# A nanobody against an Lcl C-terminal domain

An aspartate stood out on the strands of the binding site, a negative charge among asparagines and aromatic rings. It belonged to the target, an Lcl C-terminal domain-containing protein from an uncultured Sulfurovum species.

Target sequence: MIGMSSFINASSFSRANGVVNDSSTNLEWQDDYTDNNNMIKETTWENAIDYCETLTLDTKNDWRLPNLNELTSLVDDTKHNPSLNSLFENTNSNNYWSSTSPSDTNEDAWIVNFYYGFQDGNDKSFNSYVRCVRAGQ

Starting nanobody: QVQLVESGGGLVRPGGSLRLSCAASGSIDGLFKMGWYRQAPGKQRELVARIFIGGNIDYADSVKGRFTISRDNAKNAVYLQMNSLKPEDTAVYYCNAKDPGLNSQTYWGQGTQVTVSS

Backbone model:
């Protein structure tokens, strides 16, 4: 996004084929839920792990549940409701699972809530939303 | 800085209904989560229901389908509609809220007694 002859602000985000690429982190993010009736996947933590590991999207099959740091990298603190880049077409302002557990319990996993971008621990047996990630090239 | 006061508890027969209210002394807009916990004598305090900013709701399995949590930012209140009450729902019910952020504050009300008995 170098070589600016344009008045448009450069962004690290681009979207194609139901995938959002973030060049600043070299990560690719799921943004297609046709496999789930066009609804963002919402499920328990263990099923969220399994969902991402079995996802095939954009001919890729190396999707996974993001860790807390990766998921937090999506937070846009200049926005709220949701605090997420507007290139995403599948959005809500709700809790999203990370693969990271707090060090003091195996019953919880960290979530990020995308209303303001807050982190919290939540019981793995409750439901939260899922946005799978993979390493970019 | 937010004080929480519960009301609406009381004595009810099995199968009856109650609606708990939790009034806040300040704006509840922007609070990360609000909810209800309960504690029966000799038992640990347990989550009943909570609602997150953004709209996610958690219910304890024991109350799913019978209890409904809601919030009203204009009235600075959260509610718990309790239907099909059972003797095992007897407890002191506490309203709870949490600020956002790393050094967030957790607020508790003083509780309201719910007794389900013939």

Every structure and binding outcome here was predicted by computation, and none was measured. Numbering runs sequentially along each chain and follows no antibody scheme.

In the starting model that aspartate, Asp120, formed salt bridges with the binder's Lys33 and Lys98. The nanobody's CDR2 loop reached from target Tyr115 and Tyr116 across Asn95 to Phe126, which also met the binder's framework Leu47. All replacements were made in the nanobody.

## Phe52Ser

Phe52, in CDR2, rested against target Asn95. With serine there, the predicted effect was strongly negative. The mutant had no reliable pose, perhaps because so small a side chain left a hollow in the interface.

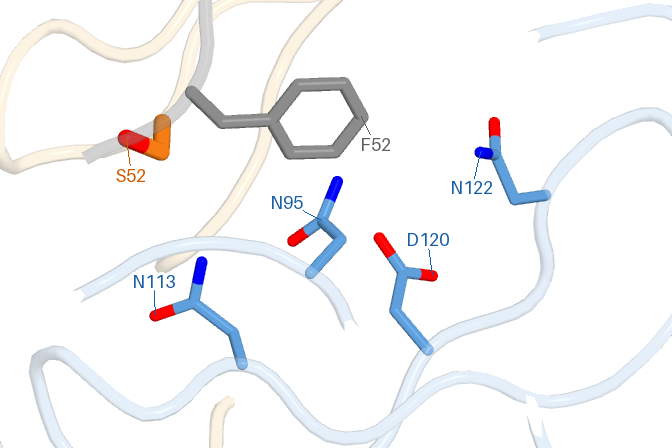
Phe52Ser beside target Asn95, Asn113, Asp120 and Asn122, with the old side chain gray, the new one orange and target residues blue. Each close-up shows one of several predicted models, with close polar atoms joined by dashes; some don't hold up in repeat predictions, and the text doesn't count them.

## Phe52Leu

Leucine replaced the same ring over target Asn95. This too was predicted to destabilize the complex severely. Again the binder could not be placed with confidence, suggesting that hydrophobicity alone was no substitute for a broad, flat ring.

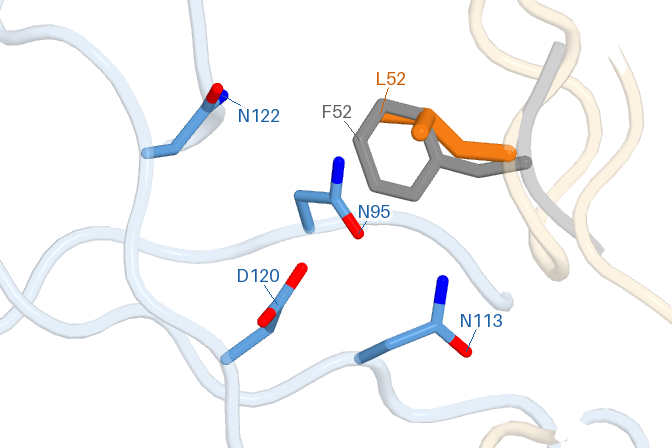
Phe52Leu laid onto the earlier design's pose, with target Asn95, Asn113, Asp120 and Asn122.

## Gly54Arg

Gly54 of CDR2, which only grazed target Ser93, Asn94 and Tyr115, became arginine. The modelled interface deteriorated sharply, and no dependable pose emerged. The loop may have lacked room for a long side chain, or needed backbone angles that favor glycine.

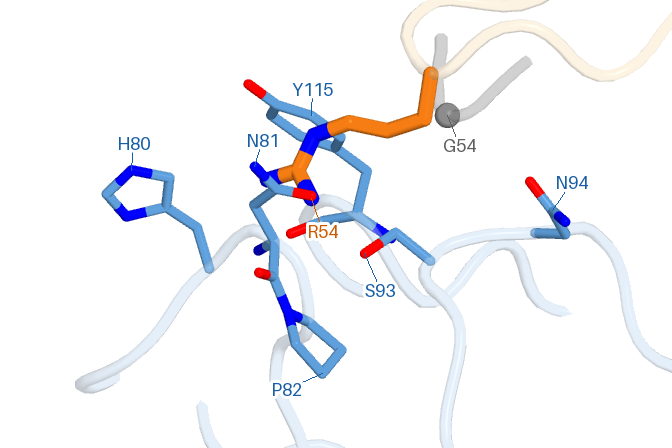
Gly54Arg superposed on the earlier design's pose, near target His80, Ser93, Asn94 and Tyr115.

## Gly54Lys

Lysine took the place of that glycine, beside target Ser93, Asn94 and Tyr115. It was predicted to be highly damaging, so the starting design remained the best so far. Without a trustworthy pose for either basic residue, bulk, charge and lost flexibility all remained possible causes.

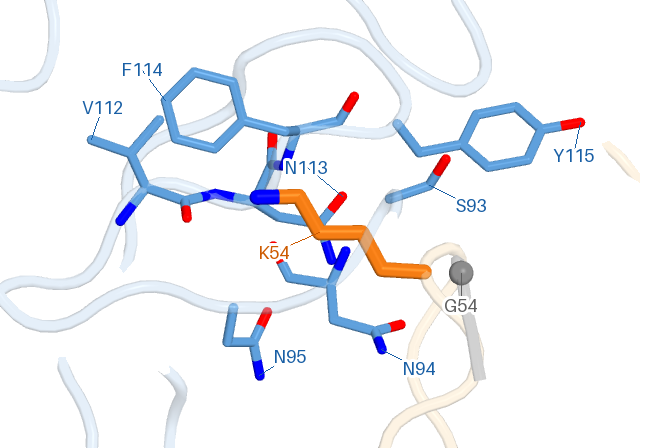
Gly54Lys laid onto the earlier design's pose, near target Ser93, Asn94, Asn113 and Tyr115.

## Tyr59Val

Tyr59, at the end of CDR2, made only glancing contact with target Phe126 and was replaced by valine. The modelled interface improved, and this mutant became the best design so far. Valine scarcely reached Phe126 either, but the neighboring binder Asp58 gained a hydrogen bond to target Asn122. The benefit may therefore have been indirect, with a β-branched residue adjusting the strand that carried Asp58.

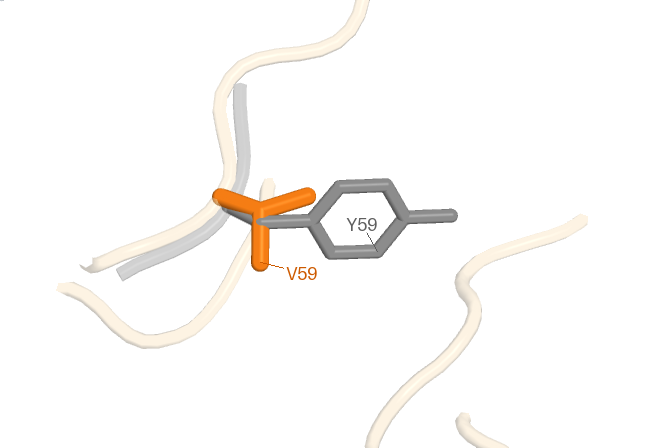
Tyr59Val, with no target residue close enough to be drawn.

## Asp58Glu

With Val59 retained, glutamate replaced Asp58, which hydrogen-bonded to target Asn122 and lay against Phe126. The predicted effect was negative, and aspartate stayed. Glutamate kept the same interactions, so the contacts did not explain the loss; its extra methylene may have made them harder to hold.

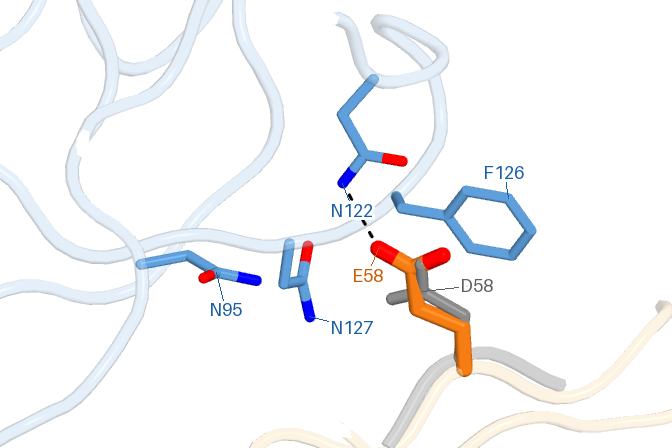
Asp58Glu with target Asn95, Asn122, Phe126 and Asn127.

## Phe52Leu in the Val59 design

Leucine again replaced Phe52 against target Asn95, now in the presence of Val59. The mutant was predicted to be far less stable as a complex than the best design so far. No convincing pose was found, so Val59 apparently did not relieve the need for a ring.

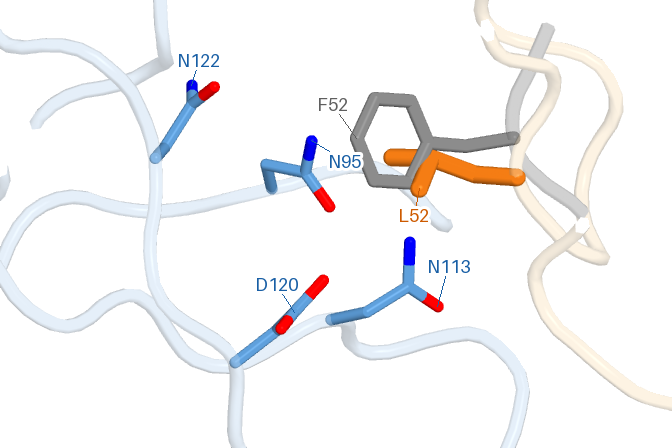
Phe52Leu with target Asn95, Asn113, Asp120 and Asn122.

## Phe32Leu and Gly55Leu

Leucines replaced both CDR1 Phe32, then lying against target Asn113 and Asp120, and CDR2 Gly55, which brushed target Asn94. The modelled interface deteriorated greatly, and neither was kept.

Leu32 retained the old partners and added target Phe118, while Leu55 still only brushed Asn94. Binder Ile53 and Leu102 gained packing on target Phe118 and Trp110, respectively, but binder Asp58 lost its hydrogen bond to Asn122. The binder may have shifted at the expense of its polar fit, although this mutant could not show which leucine was responsible.

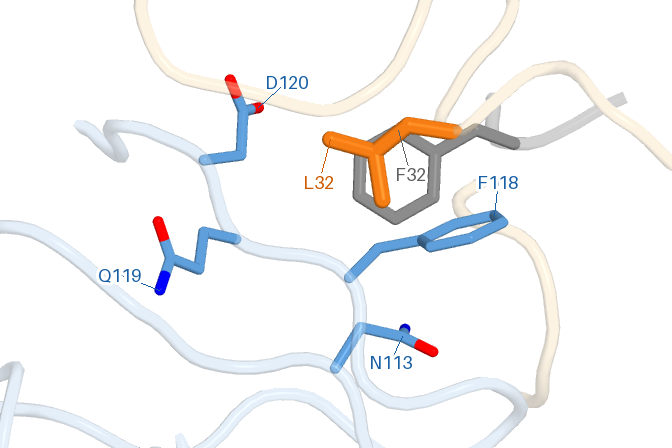
Phe32Leu with target Asn113, Phe118, Gln119 and Asp120.

## Gly30Arg and Phe52Trp

Gly30 in CDR1, which had no persistent target contact, became arginine, while Phe52, over target Asn95, became tryptophan. Together they were predicted to stabilize the complex, and both joined Val59 in the best design so far.

Arg30 found no lasting partner. Trp52 kept Asn95 and extended to target Asp120 and Asn122. An indole covering more of these flat polar groups was a plausible explanation, but neither replacement was tested alone, so the gain belonged to the pair.

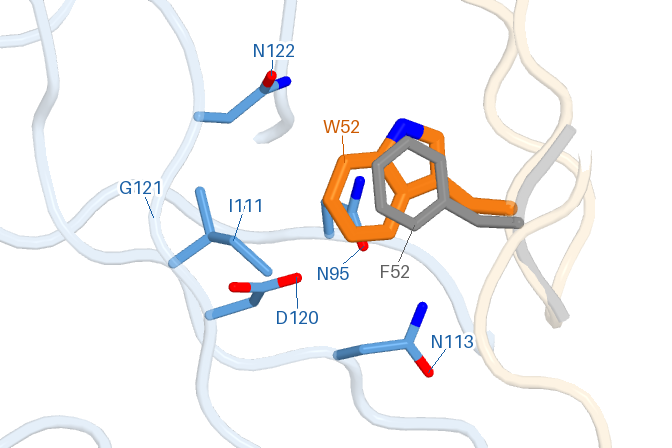
Phe52Trp with target Asn95, Ile111, Asp120 and Asn122.

## Phe32Asn

In this new background, Phe32 touched target Asn113, Phe118 and Asp120. Replacing it with asparagine was predicted to be advantageous, and the change was carried forward.

Asn32 contacted only Phe118. The binder's Trp52 and Ile53 now also leaned on that target ring, while its Pro100, in CDR3, lost contact with it. A smaller residue in CDR1 may have let CDR2 settle more closely around Phe118.

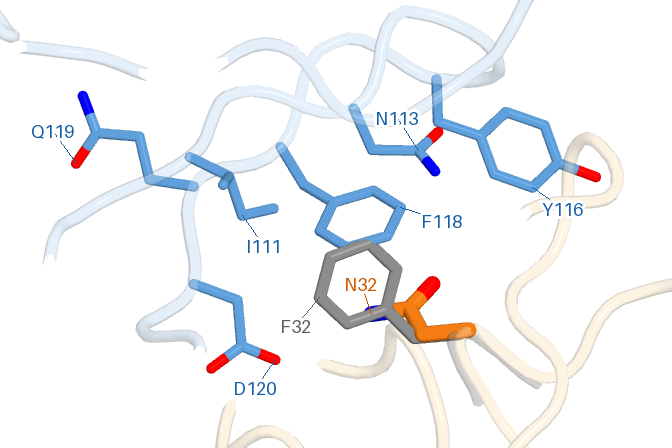
Phe32Asn with target Asn113, Tyr116, Phe118 and Asp120.

## Arg50Lys and Ile53Phe

In CDR2, lysine replaced Arg50, a hydrogen-bond partner of target Asn122, and phenylalanine replaced Ile53. That isoleucine had nestled among target Tyr115, Tyr116 and Phe118, with its backbone hydrogen-bonded to Asn113. The predicted effect was strongly negative, and the pair was dropped.

Both new residues preserved those interactions, but binder Asn56 lost its packing against target Tyr129. A shorter cation or a bulkier ring could have displaced the loop, though the contacts hardly accounted for so large a loss.

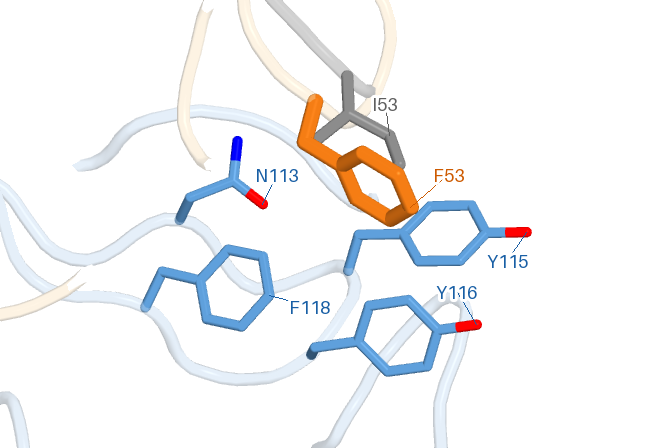
Ile53Phe with target Asn113, Tyr115, Tyr116 and Phe118.

## Gly55Met

Methionine replaced Gly55, whose backbone by now hydrogen-bonded to target Asn94. The replacement was predicted to be very damaging and was not kept.

Met55 merely skimmed Asn94. Binder Ile53 lost its backbone bond to target Asn113, and both it and Trp52 came off target Phe118. New contacts from binder Asn32, Pro100 and Leu102 to target Asp120, Phe118 and Trp110, respectively, did not compensate. Glycine probably allowed a turn that brought the CDR2 backbone close to the target.

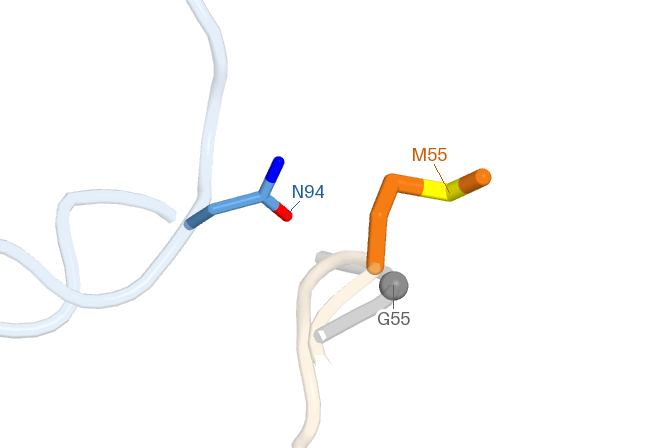
Gly55Met beside target Asn94.

## Ile53Tyr

Tyrosine replaced Ile53, which sat against target Tyr115, Tyr116 and Phe118 and bonded through its backbone to Asn113. Relative to the best design so far, the modelled interface deteriorated badly.

Tyr53 still met the aromatic cluster, but the backbone bond disappeared. Binder Asn56 and Asp58 also lost their packing on target Tyr129 and hydrogen bond to Asn122, respectively, while binder Leu102 reached target Trp110 and Gln119. A ring at position 53 seemed to prop the loop away, a reading consistent with the phenylalanine double mutant.

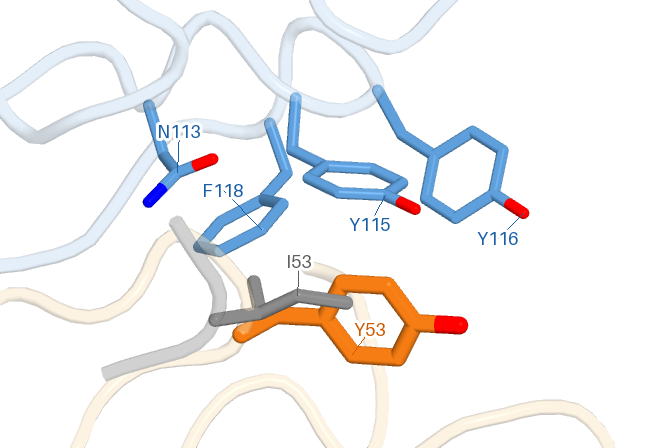
Ile53Tyr with target Asn113, Tyr115, Tyr116 and Phe118.

## Gly55Leu

Leucine, this time alone, replaced the glycine whose backbone bonded to target Asn94. It was predicted to destabilize the complex greatly, and Gly55 stayed.

That hydrogen bond vanished, as did those from binder Ile53 to target Asn113 and from binder Asp58 to target Asn122. Trp52 left target Phe118, and the binder gained the same contacts as with methionine. The shared pattern pointed to a need for glycine, and suggested that Leu55 could have sufficed to harm the earlier double-leucine mutant.

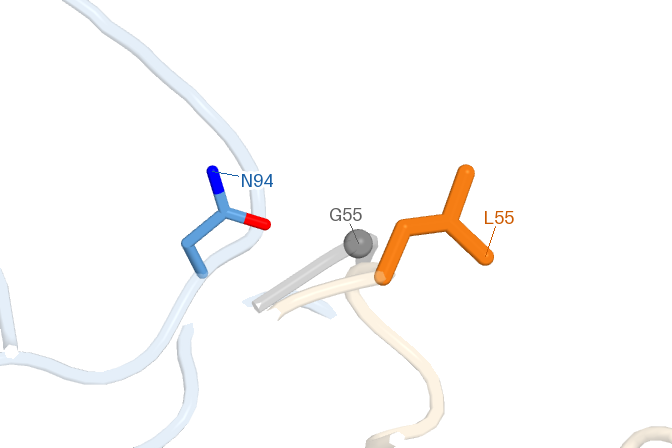
Gly55Leu beside target Asn94.

## Asn32Pro and Trp52Tyr

Proline replaced Asn32, which touched target Phe118, and tyrosine replaced Trp52, which spanned target Asn95, Ile111, Phe118, Asp120 and Asn122. The combination was predicted to be severely damaging and was discarded.

Pro32 still met Phe118. Tyr52 gained a hydrogen bond to Asp120 but no longer reached Ile111 or Asn122, and binder Ile53 lost its backbone bond to target Asn113. The smaller ring, the rigid proline or both may have been responsible.

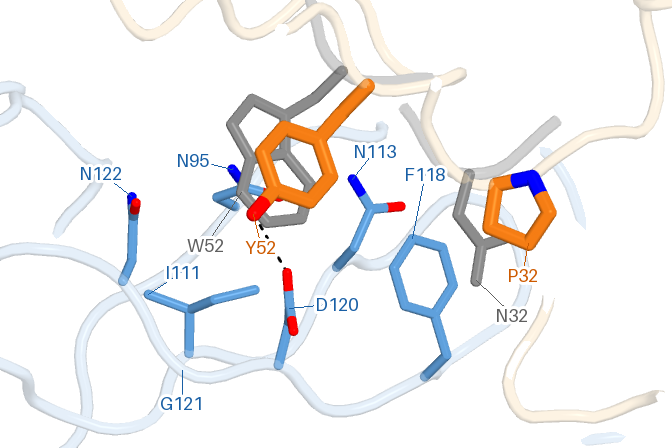
Trp52Tyr and Asn32Pro with target Asn95, Ile111, Asn113, Phe118, Asp120 and Asn122.

## The design with Gly30Arg, Phe32Asn, Phe52Trp and Tyr59Val

The best design overall was the Phe32Asn mutant, which carried these four replacements. Its modelled interface was greatly improved over the start, although predicted with only moderate confidence.

Final sequence: QVQLVESGGGLVRPGGSLRLSCAASGSIDRLNKMGWYRQAPGKQRELVARIWIGGNIDVADSVKGRFTISRDNAKNAVYLQMNSLKPEDTAVYYCNAKDPGLNSQTYWGQGTQVTVSS

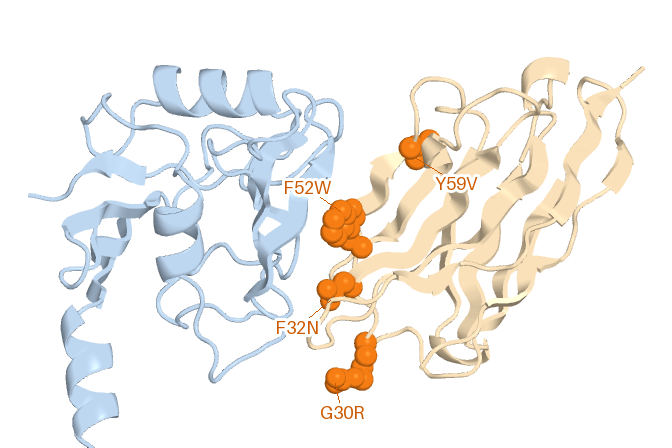
The whole final complex, with the target pale blue, the binder pale orange and side chains that differ from the start as orange spheres.

The predictions favored a closely seated CDR2. Position 52 needed a broad aromatic ring, and the best design had tryptophan there, introduced together with Arg30. Isoleucine at 53 suited the target's Tyr115, Tyr116 and Phe118, while glycines at 54 and 55 appeared to let the loop backbone approach target Asn113 and Asn94. Aspartate was preferred at 58, facing target Asn122 and Phe126, and the smaller asparagine and valine were preferred to the original rings at 32 and 59.

The best model also retained binder Lys33 and Lys98 against target Asp120, Arg50 against Asn122, Asn56 against Asn94, Asn95 and Tyr129, and Leu47 against Phe126, though none was varied alone. The predictions disfavored serine or leucine at 52, tyrosine and possibly phenylalanine at 53, long basic residues at 54, bulky hydrophobic ones at 55 and glutamate at 58. Extra CDR3 packing did not make up for losing the hydrogen bonds of CDR2.